# Nanobody Changes Against an Acyltransferase: Questions and Answers

The target is an acyltransferase from Butyricimonas, possibly one domain of it, and the binder is a nanobody.

Target sequence: MINFRYLIIRILSKIHTLILSNSYNFIGNKTVVYYRSRIINKVKGGITIGNRCLIERTSYEYHAGMPFYTTLLNDGSNSYISIGNNCRLNGVYIHSQDYITIGNNCVMASGISIIDSNAHQVNSLNRLEGRDKAKGITIGNNVWIGLNAIILKDTIIGDNCVISAGSIVKGNFAKNSIIQGNPAVIVGTVGFDNN

Starting nanobody sequence: QVQLQESGGGLVQPGGSLRLSCAASGRITSNSRMSWFRQAPGKEREFVATADGVVDATFYADSVQGRFTVSRDNAKNTVYLQMNSLKPEDTAVYYCAIPGVPGLPSSGYYWGQGTQVTVSS

The two are predicted to dock like this:
């Protein structure tokens, strides 16, 4: 039985999703963007979300550990965020100033940050001047990102990887890896026949 | 390694048409966006058009909207740019670009060598 509050939330989210489709964004069929989630895009065509995605905060009745609503922020000069089909994002912060590409069938728990820039320059005598040069992030298909993980610039994550909760991830990770720690490293492999 | 090979550039009169191709070889994925950029002499490189790899979506710079069409053939790892109603302002070196993918040493953009397009009387 669907309670009345849940029905209202779904209606608001459908309206929100329709409004977002009339801007600089592409949002595929049967994708729902939770009405409190933010899509902030300064580049025409800069945010694409495929079909059958759920860009949601955890259900209204189930707020376990969600520190923020999902936010997609794309504010580089020619940057983009591209999310494939059948993805589920549950309180994820994505900030692109170069590019962030996420494949199909990815699942992301809450409190995750994916950022392709350090914002301020590391090798600078003046923290207030200049900006760090962004360097993109590529996440493959069927990737599971655990609670409160952080994905840093210049990171490539292959298909079927699992990123353990709380991991700080930077680098190039082969497909079928279990990635854990700070700094994150490969600690195992996903067990299935991948030929 | 990834190699990008642009082709189809040339000299054309205003109002004419050209079709550019960019074939990618090596370690690539069909999920990546394939994009066209251009750079005129003395100007910064600017975005022209992109074809998304996952969704069937294309995007264009305002200056080319309605005149250029981007398409891709994932079986051939090739992106095309059909350029119609060409203007002298479209004169530039046109570059193909893709983001880094698993198996490459870097997540930065990979660029082709470029192909010259010249629109003049």
């Amino acid at each position: 039985m669907i309670n009345f509050r849940y029905l209202i939330i779904r209606i608001l989210s459908k309206i929100h999703t329709l409004i977002l489709s009339n801007s600089y964004n592409f949002i595929g069929n049967k994708t729902v963007v939770y009405y409190r989630s933010r899509i902030i895009n300064k580049v025409k065509g800069g945010i694409t979300i495929g079909n059958r995605c759920l860009i949601e905060r955890t259900s209204y009745e189930y707020h376990a550990g969600m520190p923020f609503y999902t936010t997609l922020l794309n504010d580089g000069s020619n940057s983009y965020i591209s999310i494939g089909n059948n993805c589920r994002l549950n309180g994820v912060y994505i900030h692109s100033q170069d590019y962030i590409t996420i494949g199909n069938n990815c699942v992301m728990a809450s409190g995750i940050s994916i950022i392709d820039s350090n914002a301020h320059q590391v090798n600078s005598l003046n923290r207030l001047e200049g900006r760090d040069k962004a360097k993109g992030i590529t996440i493959g298909n069927n990737v599971w990102i655990g609670l409160n993980a952080i994905i840093l610039k210049d990171t490539i994550i292959g298909d079927n990887c699992v990123i353990s909760a709380g991991s700080i991830v930077k680098g190039n990770f082969a497909k079928n890896s279990i990635i854990q720690g700070n700094p994150a490293v490969i600690v195992g492999t996903v067990g299935f026949d991948n030929n | 390694q990834v190699q990008l090979q642009e082709s189809g550039g040339g000299l054309v009169q205003p109002g004419g048409s050209l079709r550019l191709s960019c074939a990618a070889s090596g370690r690539i994925t069909s999920n990546s966006r394939m994009s066209w950029f251009r750079q005129a002499p003395g100007k910064e490189r600017e975005f022209v058009a992109t074809a998304d790899g996952v969704v069937d979506a294309t995007f264009y710079a305002d200056s080319v909207q309605g005149r250029f069409t981007v398409s891709r053939d994932n079986a051939k790892n090739t992106v095309y740019l059909q350029m119609n109603s060409l203007k002298p302002e479209d004169t530039a070196v046109y570059y193909c670009a893709i983001p880094g993918v698993p198996g490459l040493p870097s997540s930065g953009y990979y660029w082709g060598q470029g192909t010259q397009v010249t629109v003049s009387s």

Structures and binding effects here are all computed, not measured: each effect is a call based on how a structure prediction model scored the interface. Residues are numbered sequentially along each chain as shown.

## Step 1: G100S/L104I

Q: Could G100S/L104I, two changes in the binder's third binding loop (CDR3), weaken the starting design's interaction with the target?

A: Unlikely; the pair is predicted to strengthen it, so both changes are carried into the working design. At position 100, the binder's backbone hydrogen bond to the target's Tyr99 is the same with Ser as with Gly. At position 104, the backbone bonds to the target's Asn172 when the residue is Leu, and to Lys135 when it is Ile. The binder's Pro102 also gains packing on Thr155. The gain may come from CDR3 settling differently, but the two changes arrive together, so neither can be credited alone.

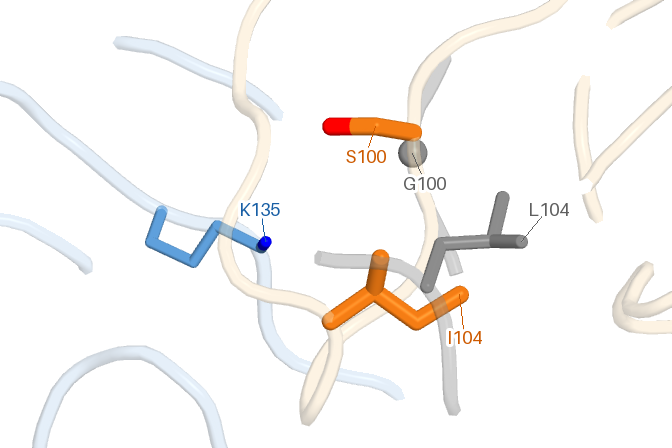
Close-up of G100S/L104I, with the old side chains in gray, the new ones in orange and the target's Lys135 in blue. Only one of the repeated predictions is pictured each time, with dashes for its possible hydrogen bonds; the text goes by what most predictions agree on, which may be fewer bonds.

## Step 2: D52Y

Q: True or false: D52Y, in the second binding loop (CDR2), would cost the binder some of its binding to the target.

A: True; a large loss of binding is predicted, and Asp52 stays. In the working design, Asp52 hydrogen-bonds to the target's Ser82. The model finds no reliable position for Tyr52, so no replacement contact can be named. Size is a plausible reason: Tyr is much bulkier than Asp and may not fit among its present neighbors.

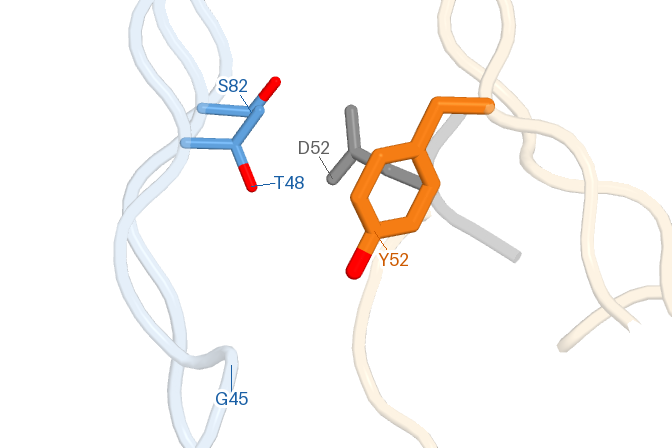
Close-up of D52Y with the target's Gly45, Thr48 and Ser82.

## Step 3: T29H/F59L

Q: Pick the right word for the T29H/F59L variant's binding: stronger or weaker?

A: Weaker, and by a wide margin in the prediction; the working design is unchanged. Thr29, in the first binding loop (CDR1), has no steady contact with the target, and His29 only grazes Thr138, Gly140 and Asp159. Phe59, in CDR2, packs on the target's Phe26, Gly45 and Thr48, while Leu59 holds no steady contact. Pro102 of the binder also loses its packing on Asp154 and Thr155. Lost packing fits the result, though the test cannot say which change is responsible.

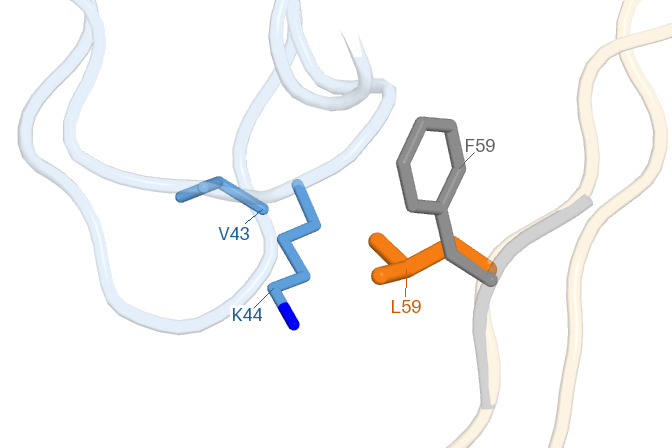
Close-up of F59L with the target's Val43 and Lys44.

## Step 4: R33I

Q: Could R33I, in CDR1, weaken the interaction with the target?

A: Yes, it is predicted to weaken it greatly, so Arg33 is kept. Arg33 does several jobs: its side chain hydrogen-bonds to the backbone of the target's Gly45 and packs on Tyr80, and its own backbone bonds to Tyr80. Ile33 has no dependable modelled position. The likely reason is polarity, since an Ile side chain cannot form hydrogen bonds.

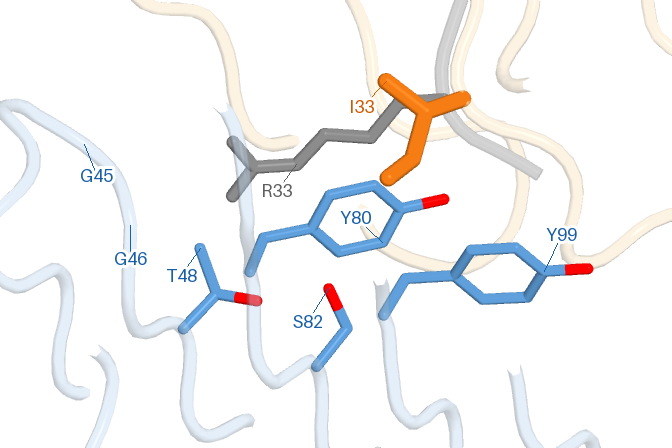
Close-up of R33I with the target's Gly45, Gly46, Thr48, Tyr80, Ser82 and Tyr99.

## Step 5: S107A

Q: True or false: S107A, in CDR3, would cost the binder some of its binding to the target.

A: False; binding is predicted to be retained at about the same level. With no gain, the working design keeps Ser107. That residue packs on the target's Lys133, and Ala107 touches the same Lys more lightly. Ser and Ala are both small, and Ser107 makes no hydrogen bond to the target in this design, which probably explains why little changes.

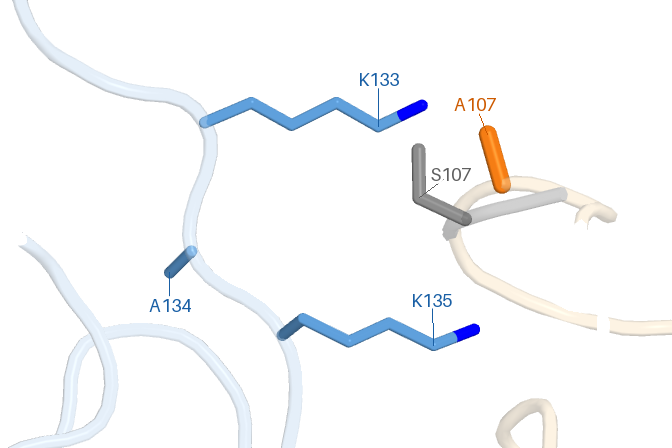
Close-up of S107A with the target's Lys133, Ala134 and Lys135.

## Step 6: G103R

Q: Pick the right word for the binding of the G103R variant, changed in CDR3: stronger or weaker?

A: Weaker, by a large predicted margin, and Gly103 remains. Its backbone hydrogen-bonds to the target's Asp154. Arg is positively charged and might seem a good partner for that acidic residue, yet the model does not place Arg103 with any confidence. The probable obstacle is bulk: Gly has no side chain, and Arg adds a long one.

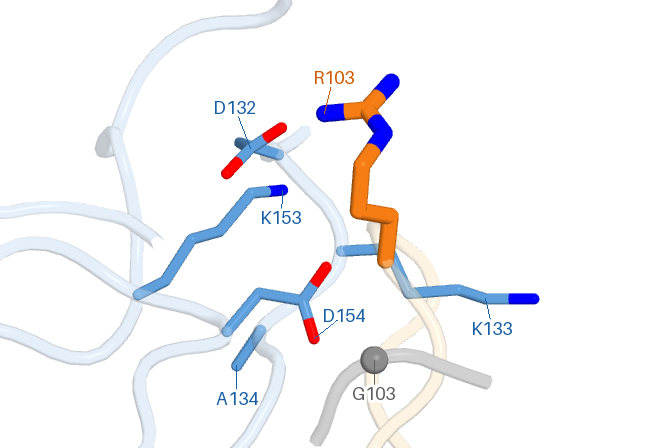
Close-up of G103R with the target's Asp132, Lys133, Ala134, Lys153 and Asp154.

## Step 7: F59I

Q: Could F59I, in CDR2, weaken the interaction with the target?

A: Unlikely; it is predicted to stay similar, and the working design keeps Phe59. Phe59 packs on the target's Phe26, Gly45 and Thr48, whereas Ile59 keeps only the packing on Gly45. Ile is smaller and not aromatic, but it is still greasy, and that may be enough to hold binding level here.

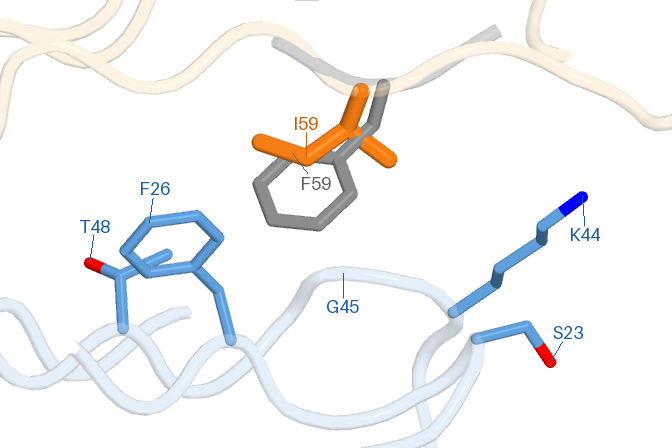
Close-up of F59I with the target's Ser23, Phe26, Lys44, Gly45 and Thr48.

## Step 8: P102L

Q: True or false: P102L, in CDR3, would cost the binder some of its binding to the target.

A: True; much of the binding is predicted to be lost, and Pro102 stays. Pro102 packs on the target's Asp154, Thr155 and Ile156, but Leu102 keeps only Ile156. Other binder residues shift too. Arg33 loses its backbone bond to Tyr80, Gly103 loses its backbone bond to Asp154, and Val54 exchanges packing on Thr101 for packing on Gly84. Leu is greasy enough but more flexible than Pro, so a less well-held loop is a reasonable inference.

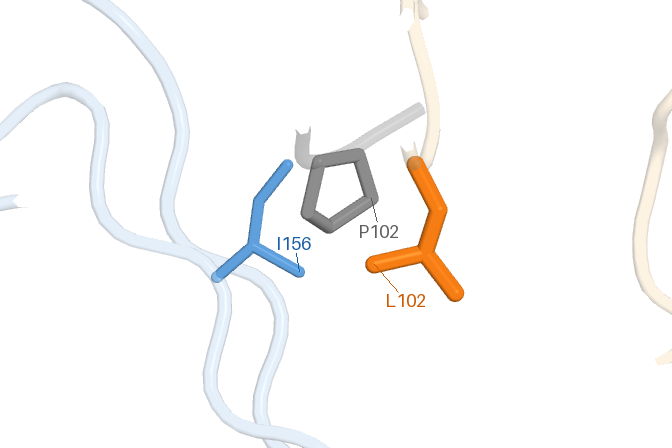
Close-up of P102L with the target's Ile156.

## Step 9: N31H

Q: Pick the right word for the binding of the N31H variant, changed in CDR1: stronger or weaker?

A: Stronger, according to the prediction, so His31 joins the working design. Asn31 makes only slight contact with the target's Thr101 and Ile139. His31 hydrogen-bonds to Thr101 and packs on Thr101 and Thr138. The binder's Ser107 loses its packing on Lys133, a contact that S107A already suggested matters little. His offers both a polar ring and more surface than Asn, which plausibly accounts for the gain.

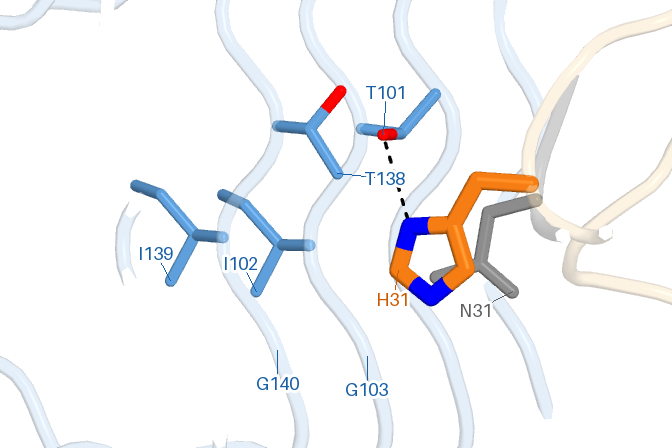
Close-up of N31H with the target's Thr101, Ile102, Gly103, Thr138, Ile139 and Gly140.

## Step 10: F59L/S107F

Q: Could F59L/S107F, one change in CDR2 and one in CDR3, weaken the interaction with the target?

A: Yes, it is predicted to weaken it greatly, and neither change is kept. Phe59 packs on the target's Phe26, Gly45 and Thr48; Ser107 now just brushes Lys133. Neither Leu59 nor Phe107 settles into a trustworthy position. Phe is far larger than Ser, so crowding at 107 is one possible cause, but the loss could equally begin at 59.

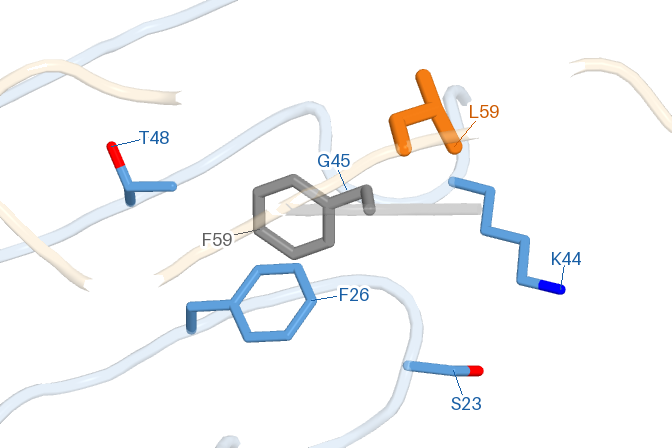
Close-up of F59L with the target's Ser23, Phe26, Lys44, Gly45 and Thr48.

## Step 11: D52Y

Q: True or false: D52Y, now tried beside His31, would cost the binder some of its binding to the target.

A: True; the predicted loss is again large, and Asp52 stays. As before, Asp52 hydrogen-bonds to the target's Ser82, and Tyr52 has no clear modelled position. Adding His31 has not made room for the change. Tyr's bulk remains the simplest explanation, though without a reliable position it cannot be checked against contacts.

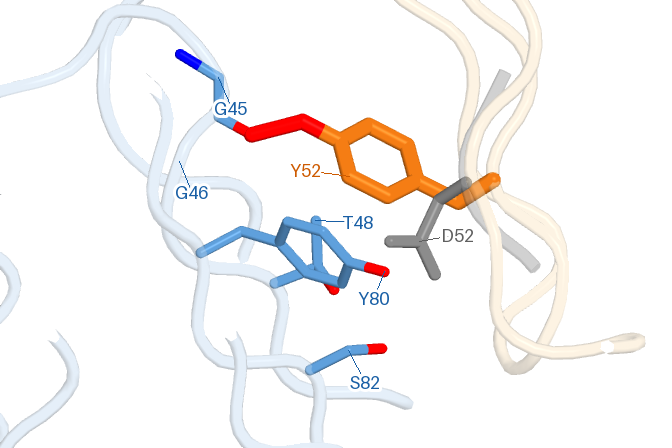
Close-up of D52Y with the target's Gly45, Gly46, Thr48, Tyr80 and Ser82.

## Step 12: R33K/V55Q/P102Q

Q: Pick the right word for the R33K/V55Q/P102Q variant's binding: stronger or weaker?

A: Weaker, with a large predicted drop, so all three changes are dropped. Arg33 bonds to the target's Gly45 and Tyr80 and packs on Tyr80. Val55, in CDR2, packs on Phe26, Thr48 and Gly50, and Pro102 packs on Asp154, Thr155 and Ile156. None of the three new side chains is placed confidently. Gln puts a polar group where Val and Pro had greasy ones, which may hurt, but the test cannot divide the blame. Nor does it show whether Lys33 alone would be tolerated.

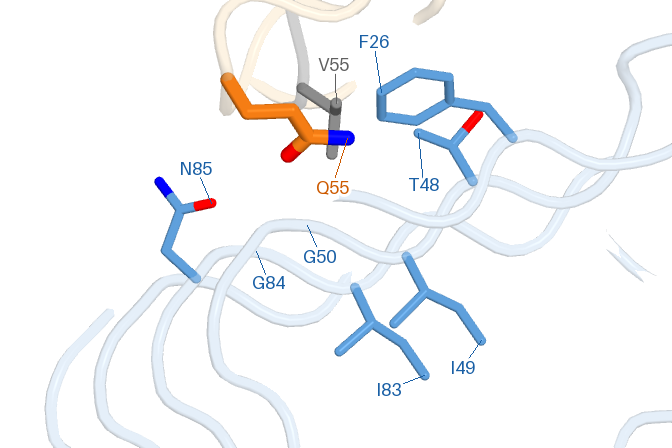
Close-up of V55Q with the target's Phe26, Thr48, Ile49, Gly50, Ile83, Gly84 and Asn85.

## Step 13: P102G

Q: Could P102G, in CDR3, weaken the interaction with the target?

A: Yes, a strong weakening is predicted, and Pro102 is retained. Pro102 packs on the target's Asp154, Thr155 and Ile156, while Gly102 only skims Tyr99, Asp154 and Ile156. His31 loses its hydrogen bond to Thr101 and its packing on Thr138, gaining Gly140 instead. Val54 loses Thr101, and Asp52 gains packing on Thr48. Gly has no side chain to pack with, which probably explains much of the loss.

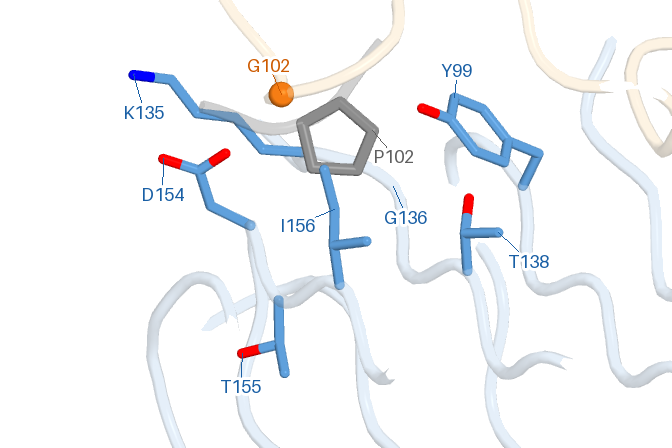
Close-up of P102G with the target's Tyr99, Lys135, Gly136, Thr138, Asp154, Thr155 and Ile156.

## Step 14: R33L/P102Y

Q: True or false: R33L/P102Y, in CDR1 and CDR3, would cost the binder some of its binding to the target.

A: True; binding is predicted to fall sharply, and the working design stands. The change removes Arg33, with its bonds to the target's Gly45 and Tyr80, and Pro102, with its packing on Asp154, Thr155 and Ile156. Neither Leu33 nor Tyr102 has a confident position. Leu cannot hydrogen-bond through its side chain, which fits the loss, but the share due to Tyr102 is unknown.

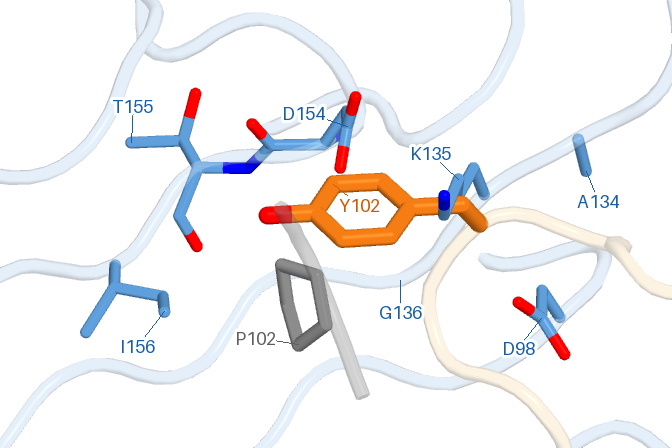
Close-up of P102Y with the target's Asp98, Ala134, Lys135, Gly136, Asp154, Thr155 and Ile156.

## Step 15: V54A/F59Q/Y109L

Q: Pick the right word for the V54A/F59Q/Y109L variant's binding: stronger or weaker?

A: Weaker, and heavily so by prediction; none of the changes is carried forward. Val54, in CDR2, packs on the target's Ser82 and Thr101, and Phe59 packs on Phe26, Gly45 and Thr48. In CDR3, the Tyr109 side chain hydrogen-bonds to the backbone of Asn78. All three replacements lack a dependable position. Each gives something up: Ala is smaller than Val, Gln is polar where Phe is greasy, and Leu cannot make Tyr's hydrogen bond. Which loss matters most is left open.

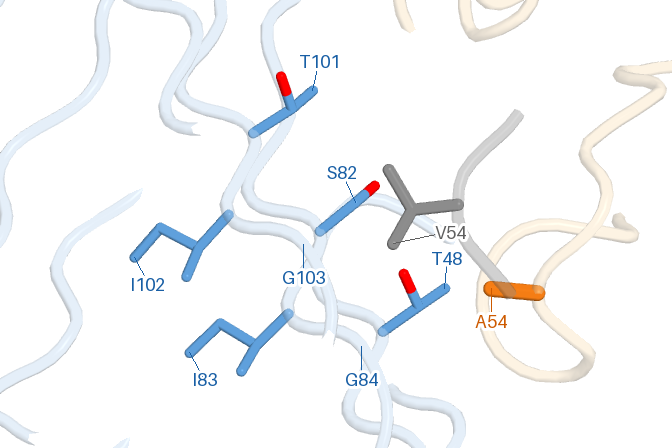
Close-up of V54A with the target's Thr48, Ser82, Ile83, Gly84, Thr101, Ile102 and Gly103.

## Step 16: D52Y/P99Y/S100G

Q: Could D52Y/P99Y/S100G, one change in CDR2 and two in CDR3, weaken the interaction with the target?

A: Unlikely; it is predicted to strengthen it, and all three changes enter the working design. Asp52 had one hydrogen bond, to the target's Ser82. Tyr52 bonds to the backbone of Gly45 and packs on Thr48, Tyr80 and Ser82. Pro99 packed only on Tyr99; Tyr99 of the binder packs on the target's Asn78, Tyr80, Asp98 and Tyr99 and bonds to Asp98. Gly100 gives up Ser100's backbone bond to the target's Tyr99. Arg33 moves its side-chain bond from the backbone of Gly45 to that of Asn78. D52Y alone was predicted to do badly twice, so its success here seems to depend on one or both CDR3 changes. The added aromatic surface is a likely source of the gain.

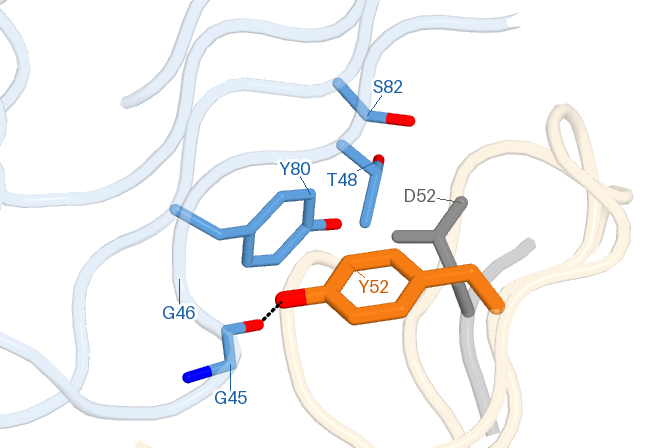
Close-up of D52Y with the target's Gly45, Gly46, Thr48, Tyr80 and Ser82.

## Step 17: Y52L/G100F

Q: True or false: Y52L/G100F, in CDR2 and CDR3, would cost the binder some of its binding to the target.

A: True; a large loss is predicted, and Tyr52 and Gly100 stay. Tyr52 bonds to the backbone of the target's Gly45 and packs on Thr48, Tyr80 and Ser82, while Gly100 lies lightly against Tyr80 and Tyr99. Neither Leu52 nor Phe100 is modelled with confidence. Leu lacks Tyr's hydroxyl and ring, and Phe brings bulk where Gly had none; either could be the cause.

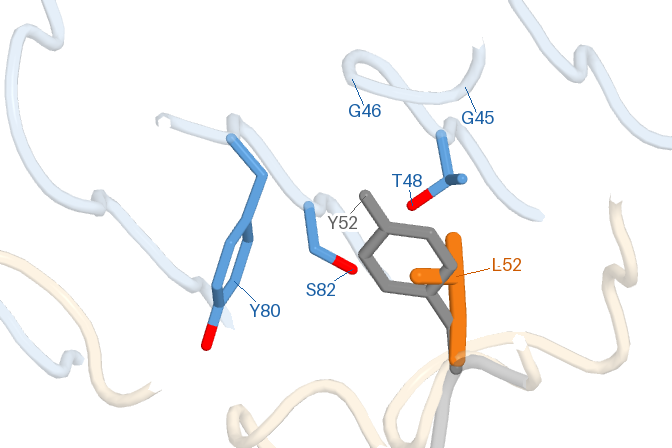
Close-up of Y52L with the target's Gly45, Gly46, Thr48, Tyr80 and Ser82.

## Step 18: R33G/S106T

Q: Pick the right word for the R33G/S106T variant's binding, with changes in CDR1 and CDR3: stronger or weaker?

A: Weaker, by a wide predicted margin, so the working design is unchanged. Arg33 now bonds to the backbone of the target's Asn78 and packs on Tyr80; Ser106 makes only faint contact with Lys135. Gly33 and Thr106 both lack a reliable position. Gly removes the whole Arg side chain, a far bigger alteration than Ser to Thr, so position 33 is the likelier source, though not a proven one.

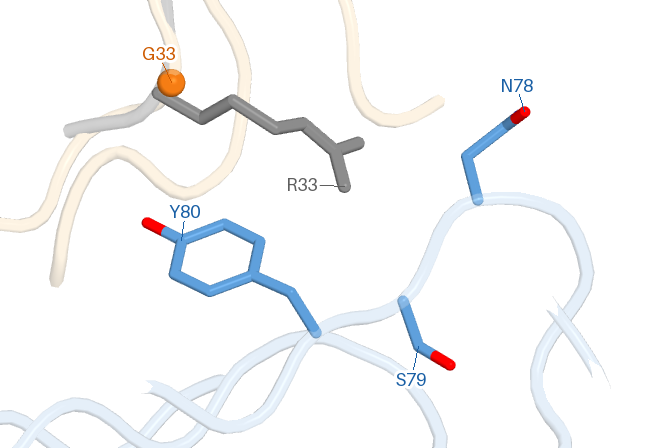
Close-up of R33G with the target's Asn78, Ser79 and Tyr80.

## The best design

The best design overall is the one formed at Step 16. It differs from the start by N31H, D52Y, P99Y and L104I, with position 100 back to Gly, and it is predicted to bind far better than the start.

Final nanobody sequence: QVQLQESGGGLVQPGGSLRLSCAASGRITSHSRMSWFRQAPGKEREFVATAYGVVDATFYADSVQGRFTVSRDNAKNTVYLQMNSLKPEDTAVYYCAIYGVPGIPSSGYYWGQGTQVTVSS

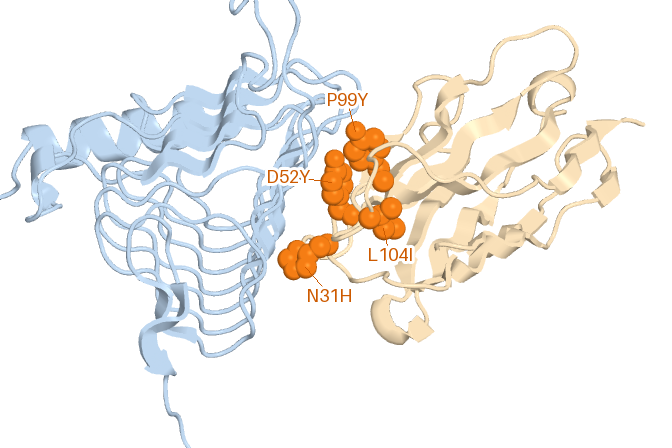
The whole final complex, with the target in pale blue, the binder in pale orange and the side chains that differ from the start as orange spheres.

## What this target wants from a binder

The predictions favor a binder that presents aromatic and polar side chains together to the target's Asn78, Tyr80, Asp98 and Thr101. Position 33 wants Arg, which both hydrogen-bonds and packs on Tyr80. Ile alone is predicted to do badly there, as are Leu, Lys and Gly in combinations. Position 31 favors His, which reaches Thr101 better than Asn does.

Positions 52 and 99 favor Tyr as a pair, with Gly at 100. Tyr52 without the CDR3 changes is predicted to fail, so these positions are best designed together.

Position 102 wants Pro: Leu and Gly each lose heavily on their own, and Gln and Tyr fare no better in combinations. Position 103 wants Gly, since Arg is predicted to be costly. Position 59 suits a greasy side chain. Phe is the safe choice and Ile about equal, while Leu and Gln appear only in losing combinations. Val55 also packs on a greasy patch around Phe26, though its own importance was never isolated. Position 107 tolerates Ser or Ala.

What to avoid, then, is removing Arg33, replacing Pro102, adding bulk at Gly103, or judging a large aromatic change without the neighbors it may need.